# Tuning a minibinder against a bdelloid SmpA/OmlA domain protein

The target is the lipoprotein SmpA/OmlA domain-containing protein from Bdelloidea.

Target sequence: MKRCLSVFIILFTEISYSFLTCKMSSNNLETSSSTYLRLKNERGHWNNQERNPAIDNFDGERHKAMIELQKHLGQPNASADEIQRLMGTPTKILDKPDLVLEHEFRRTNDNYTYPNDAKIWIYEWRGFHDYVYFVVSKDNKVIQSDWYYAYE

Starting binder: MTELEVLQRVFELLEEIEEELKRAIEELKASGASKSTIDYLVEILKKLIRAMFRTQEFIGEEREKQR

Predicted complex (target, then binder):
Amino acid sequence: MKRCLSVFIILFTEISYSFLTCKMSSNNLETSSSTYLRLKNERGHWNNQERNPAIDNFDGERHKAMIELQKHLGQPNASADEIQRLMGTPTKILDKPDLVLEHEFRRTNDNYTYPNDAKIWIYEWRGFHDYVYFVVSKDNKVIQSDWYYAYE
Amino acid sequence: MTELEVLQRVFELLEEIEEELKRAIEELKASGASKSTIDYLVEILKKLIRAMFRTQEFIGEEREKQR
């Protein structure tokens, strides 16, 4: 009798922990979106304004939010509609990689060919060259995503 | 002119140089310059961008000194 009760308590604890972990992951995405959208148009040190640790710092609120968002939204075949819902309008949309991104793409693959009719959605973290990008197909799906850090 | 104002002026100048360098690279690319020539110039562009970031770092330090 006591051993059966112990087994039920262990199973209930494991089930409760799994549910809590799943709920915490969902909250992290929603919280990251809310944080990013709140900070999206704020300017800081790297935009020639006064220093703002929430914007400017490595692992600050904006950076952490964008890291979490990119992890979830940057998966191949993810929906670009979700990117726009959770991150809003891109800072910039490119029809092809700019000089720096093209060079970066070719550094890892000399035969890299940019997909026809794809767009690059750029979400600036700070300054003019630290950002997340999403390559978005004509079918509104993510092809690839990564960070670019000009200063590191 | 204060040290902060000098640093801000340097940053503005670096922004102008960045735009001119980007324009020059695009013109050379359109004129059929070799891939290795373009790649070398883009590496220079990346170094210029890092210098701009470094200048902003100095601006931040100078602002904190003046508080």

Every structure and binding outcome below was computed, and none was measured.

## The contacts around target His103 and His129

The first variant combined Glu18Leu and Lys46Ala. Binder Glu18 had hydrogen-bonded to target His129, while Lys46 lay against target Val100 and His103, hydrogen-bonded to the latter and formed a salt bridge with Glu104. In this model, the pair appeared to leave the binder worse at binding, so the starting design remained the incumbent, the best so far. No reliable pose emerged. Both mutations removed polar partners, and either could have been responsible.

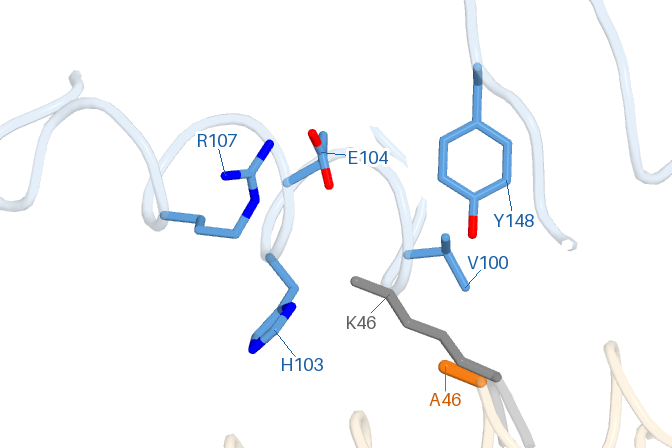
Lys46Ala near target Val100, His103, Glu104 and Arg107, with the old side chain gray, the new one orange and target residues blue. Only one of the repeated predictions is pictured each time, with dashes for its possible hydrogen bonds; the description keeps to bonds found in a majority of the models.

Phe53Ala removed a ring that had nestled among target Trp46, Phe128, His129, Asp130 and Tyr151. With it, the binder's predicted hold was about unchanged, and the incumbent stayed. Alanine still reached His129 and Tyr151, while small contacts shifted elsewhere. Despite its many neighbors, the phenyl ring apparently contributed little on balance.

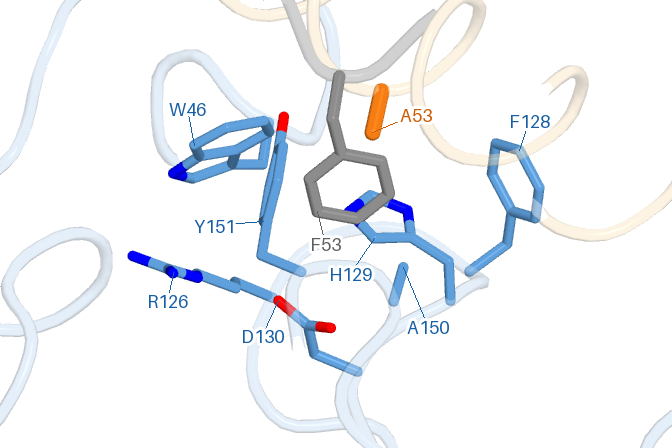
Phe53Ala among target Trp46, Phe128, His129, Asp130 and Tyr151.

Glu26Phe, Val42Trp and Leu45Met changed three binder residues resting on target Leu99, with Val42 also touching His103. The binder bearing them was predicted to engage less tightly than the incumbent and was dropped. Its placement was uncertain. Tryptophan may have crowded a space suited to valine, although it was not tested alone.

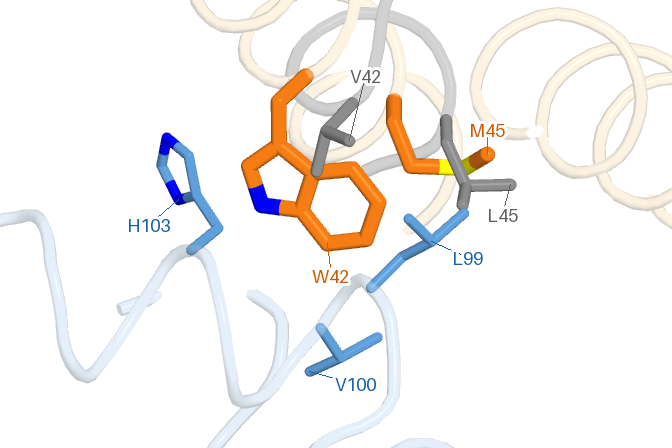
Val42Trp and Leu45Met beside target Leu99, Val100 and His103.

Phe53Arg came with Gln56Asn, which shortened a binder residue that had touched target Trp46 and made a backbone hydrogen bond with His45. Carrying both, the binder was predicted to be far weaker and was discarded. The model could not settle on a complex. Since alanine had been tolerated at 53, losing the ring was an unlikely explanation. Burying a charge there, or shortening residue 56, was more plausible.

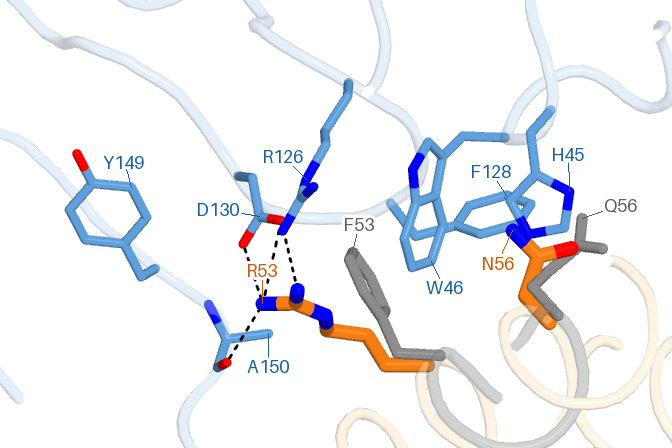
Phe53Arg and Gln56Asn with target His45, Trp46, Arg126, Phe128 and Asp130.

## Target Leu99 and the interface edges

The next variant joined Lys22Glu, Glu26Tyr and Ile38Val. Binder Lys22 and Glu26 had leaned on target Leu99, whereas Ile38 had no steady target contact. So modified, the binder was predicted to bind more readily and became the incumbent. Tyr26 lay against Leu99, Glu22 only grazed it, and Val38 stayed clear of the target. Elsewhere, binder Glu64 gained a salt bridge to target Arg51. An aromatic ring may cover leucine better than glutamate does, but the credit belonged to the set.

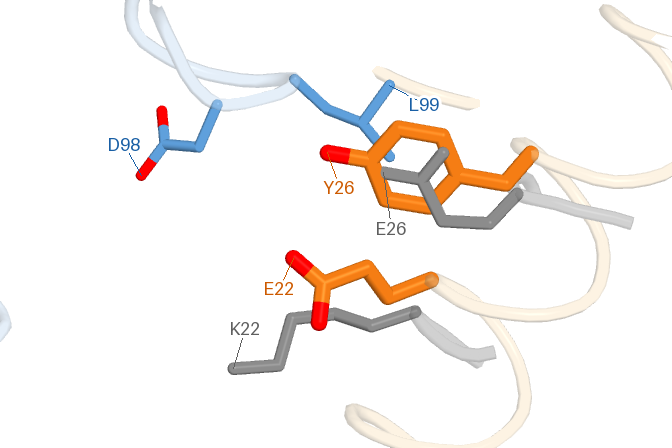
Glu26Tyr and Lys22Glu next to target Asp98 and Leu99.

Leu45Lys altered another binder residue in contact with target Leu99. Its predicted effect was to weaken binding greatly, and it was rejected. No credible docking remained. This single mutation probably forced a charge into a hydrophobic contact, where shedding water is costly.

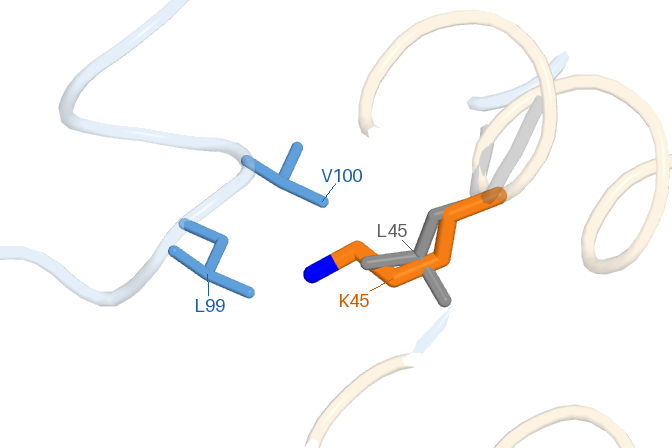
Leu45Lys, overlaid on the earlier design's pose, by target Leu99 and Val100.

Lys29Asn, Arg63Gln and Arg67Lys were tried together. Binder Lys29 and Arg67 had formed salt bridges with target Glu102 and Glu50 respectively, and Arg63 had brushed His45, Asn48 and Gln49. In this model, the trio appeared to make a poorer binder and was set aside. Lys67 kept its bridge and Gln63 skimmed His45, but Asn29 lost steady contact and the bridge from binder Glu64 disappeared. Weaker charge pairing at the edges may explain the decline.

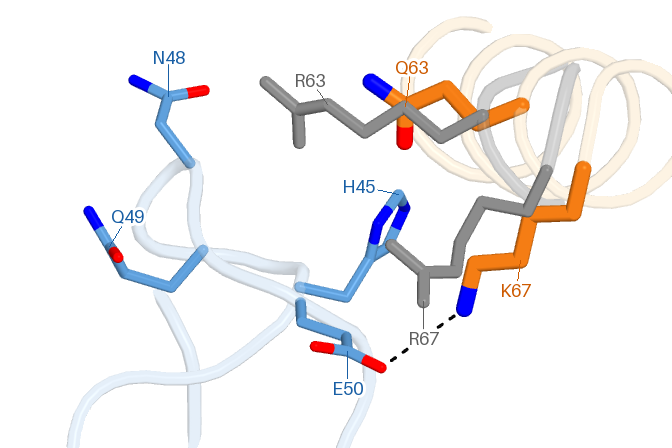
Arg67Lys and Arg63Gln facing target His45, Asn48, Gln49 and Glu50.

Lys46Gln, Phe53Leu and Arg67Glu changed the binder's partners for target His103 and Glu104, for the pocket by Trp46, and for Glu50, respectively. With these, the modelled hold was essentially unchanged, and the incumbent stayed. Gln46 made only glancing contacts, Leu53 touched target Trp46, His129 and Tyr151, and Glu67 sat near the like-charged Glu50. The contacts did not explain this tolerance, but neither lost salt bridge seemed indispensable.

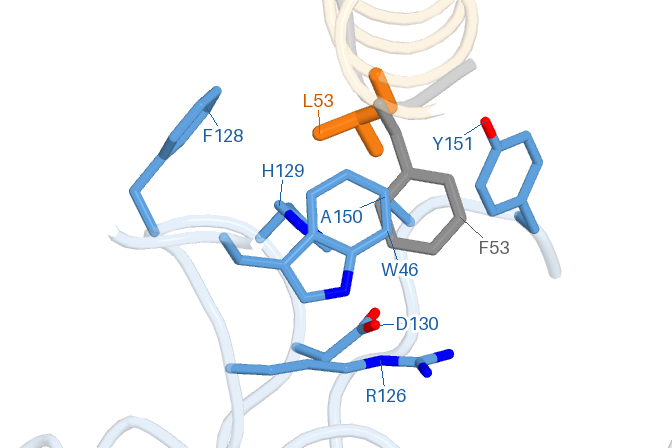
Phe53Leu amid target Trp46, Arg126, His129 and Tyr151.

Glu22Phe, Gly60Tyr and Arg63Thr replaced lightly engaged binder residues: Glu22 by target Leu99, Gly60 by His45 and Arg51, and Arg63 by His45, Asn48 and Gln49. This variant was predicted to engage far less tightly than the incumbent and was dropped. Its binding geometry was unresolved. One possibility is that tyrosine needed more room than the glycine site offered.

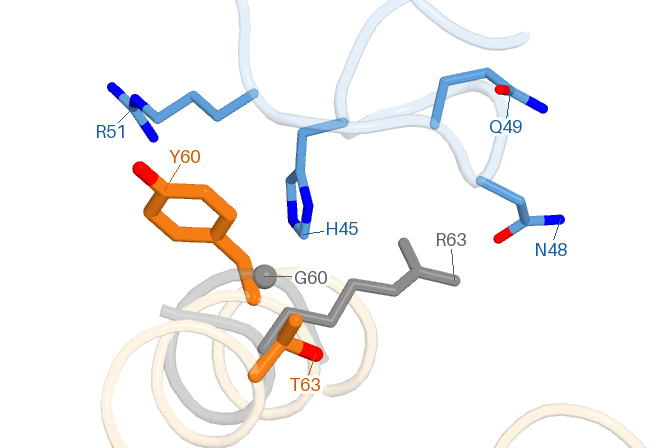
Gly60Tyr and Arg63Thr near target His45, Asn48, Gln49 and Arg51.

## Along the binder's second helix and back to Leu99

Val42Leu, Arg50Phe and Glu64Ile came next. Binder Val42 had touched target Leu99 and His103, Arg50 had hydrogen-bonded to the Ala150 backbone, and Glu64 had paired with Arg51. Carrying all three, the binder was probably much weaker by prediction, so the incumbent stood. No dependable arrangement was found. Losing two polar links or enlarging residue 42 could each have contributed.

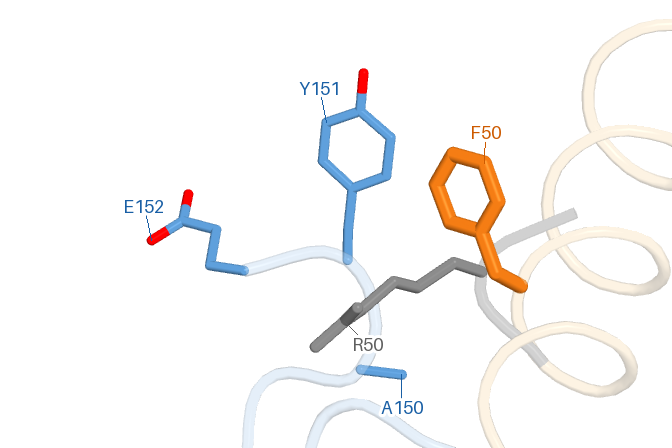
Arg50Phe alongside target Ala150, Tyr151 and Glu152.

Glu43Ala and Lys46Ala removed two binder side chains hydrogen-bonded to target His103, while Met52Ile altered a contact with Phe128. So changed, the binder was expected to bind far less readily and was rejected. The model gave no trustworthy pose. Stripping both partners from His103 may have been too much, though the branched isoleucine could also have disturbed the helix.

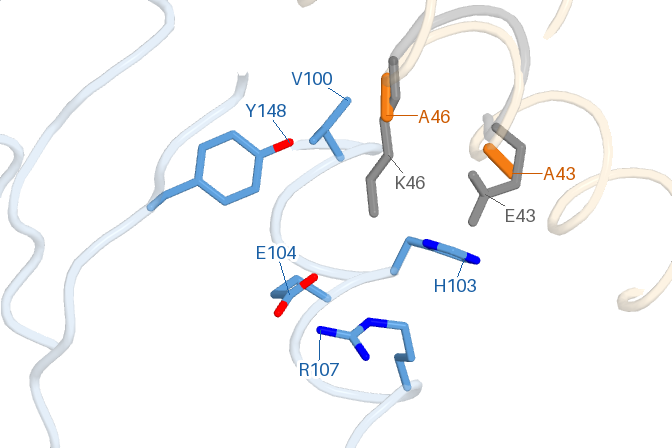
Lys46Ala and Glu43Ala opposite target Val100, His103, Glu104 and Arg107.

Glu22Ala and Tyr26Ser shrank two binder residues at target Leu99, which the glutamate had skimmed and the tyrosine had covered. Their predicted effect was to weaken binding, and neither was kept. Both new residues scarcely reached Leu99, and binder Glu64 lost its salt bridge. This supported a role for the tyrosine ring without isolating it.

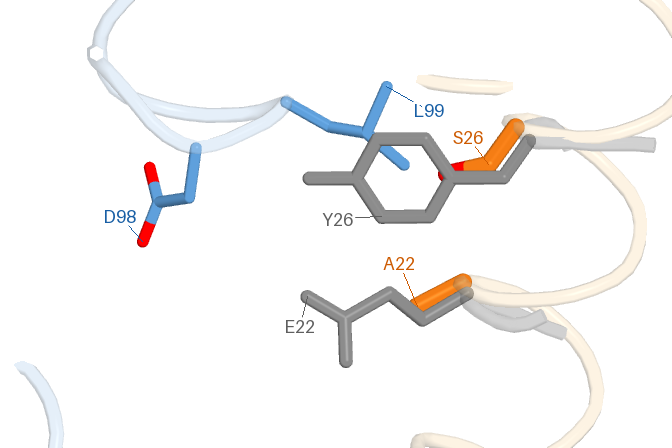
Tyr26Ser and Glu22Ala beside target Asp98 and Leu99.

## The target's Trp46 pocket and its surroundings

Phe53Tyr added a hydroxyl to the binder ring lying among target Trp46, Arg126, His129 and Tyr151. In this model, it appeared to leave the binder far better at binding, and the variant became the incumbent. Tyr53 sat against target Trp46, Gly127, His129, Asp130 and Tyr151, with hydrogen bonds to the backbone at Arg126, Gly127, His129 and Asp130. The gain came even though binder Glu64 and Arg67 lost their salt bridges. The hydroxyl probably satisfied backbone groups that phenylalanine, leucine and alanine could not, which would explain why those three seemed interchangeable.

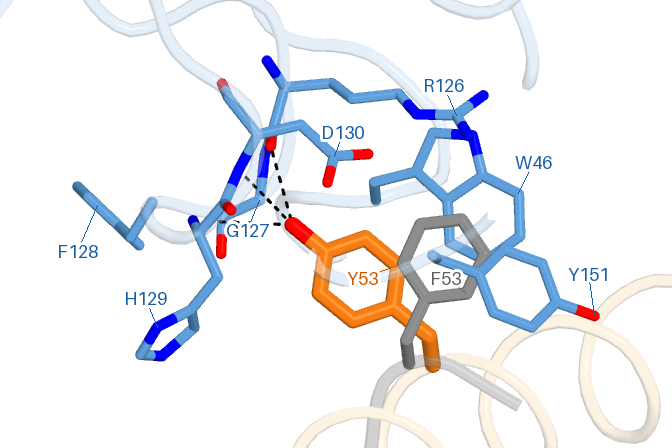
Phe53Tyr with target Trp46, Arg126, Gly127, His129, Asp130 and Tyr151.

Lys29Phe, Arg54His and Gly60Gln followed. Binder Lys29 had by then only grazed target Leu99 and Glu102, Arg54 had rested on Tyr151, and Gly60 had skirted His45 and Arg51. With these mutations the predicted hold loosened, and they were dropped. Phe29 found no steady partner, His54 hydrogen-bonded to Tyr151, and Gln60 met His45. However, binder Tyr53 lost its bond to target Gly127, and binder Gln56 lost its bond with His45. The new contacts may have shifted the helix.

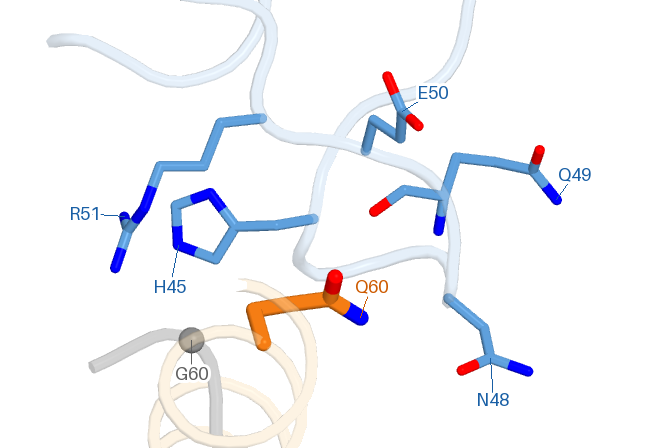
Gly60Gln near target His45, Asn48, Gln49 and Arg51.

Ile49Phe and Arg54Gln changed binder residues touching target His129 and Tyr151, respectively. The binder bearing them was predicted to engage about as tightly as the incumbent, which was retained. Phe49 additionally reached target Val100, and Gln54 hydrogen-bonded to Tyr151, but the bonds to target Gly127 and Asn48 were lost. Gains and losses may have cancelled.

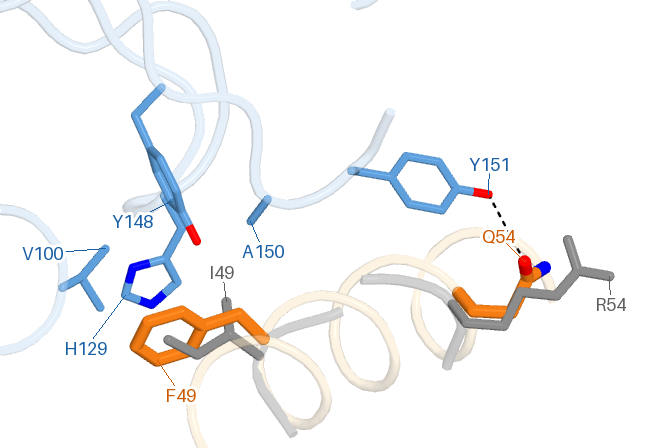
Ile49Phe and Arg54Gln with target Val100, His129 and Tyr151.

Lys35Leu replaced a binder lysine pressed against the like-charged target Arg106, and Gly60Ala added a methyl where glycine had hardly reached target His45 and Arg51. Carrying both, the binder was predicted to be stronger and became the incumbent. Leu35 only brushed Arg106, while Ala60 fitted against His45 and Arg51, and binder Arg67 regained its bridge to target Glu50. Relieved repulsion, a filled gap and alanine's preference for helices could all have helped.

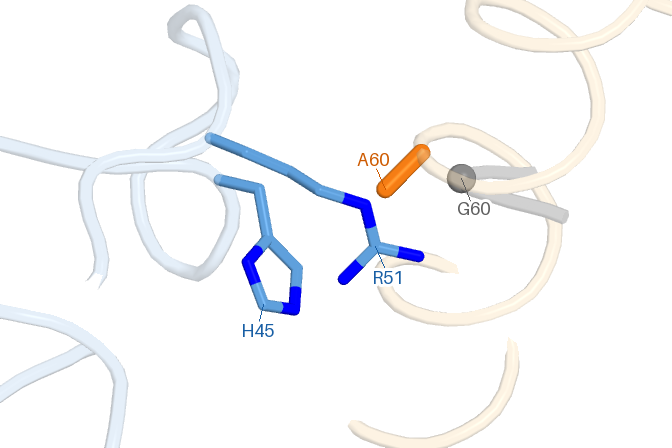
Gly60Ala between target His45 and Arg51.

## What the target wants

The best design carried Lys22Glu, Glu26Tyr, Lys35Leu, Ile38Val, Phe53Tyr and Gly60Ala, and was predicted to bind far better than the start.

Final binder: MTELEVLQRVFELLEEIEEELERAIYELKASGASLSTVDYLVEILKKLIRAMYRTQEFIAEEREKQR

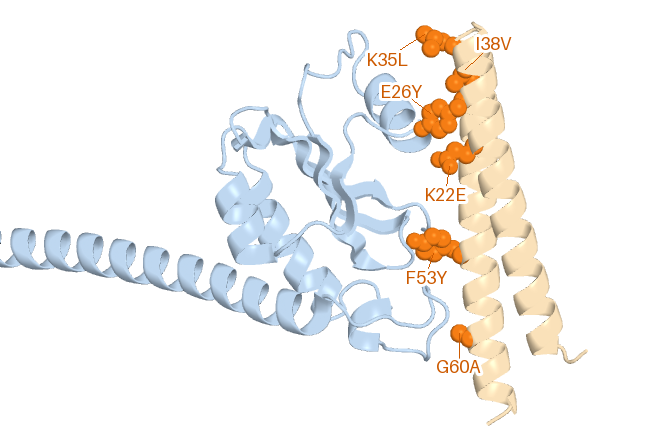
The final complex, with the target pale blue, the binder pale orange and side chains differing from the start as orange spheres.

The predictions most clearly favor tyrosine at binder position 53, with its ring beside target Trp46 and Tyr151 and its hydroxyl toward the backbone from Arg126 to Asp130. They also favor hydrophobic cover for target Leu99, supplied by binder Ile25, Tyr26, Val42 and Leu45, with a charge at 45 particularly to be avoided.

The remaining preferences rest on combined mutations and are less certain. They include polar partners for target His103 at binder positions 43 and 46, lysine at 29 toward target Glu102, and an uncharged residue at 35 beside target Arg106. Small side chains seem preferred at 42 and 60, since every variant that went beyond valine or alanine, respectively, was predicted to bind worse. Salt bridges from binder positions 64 and 67 appear negotiable and should not come at the expense of Tyr53's fit.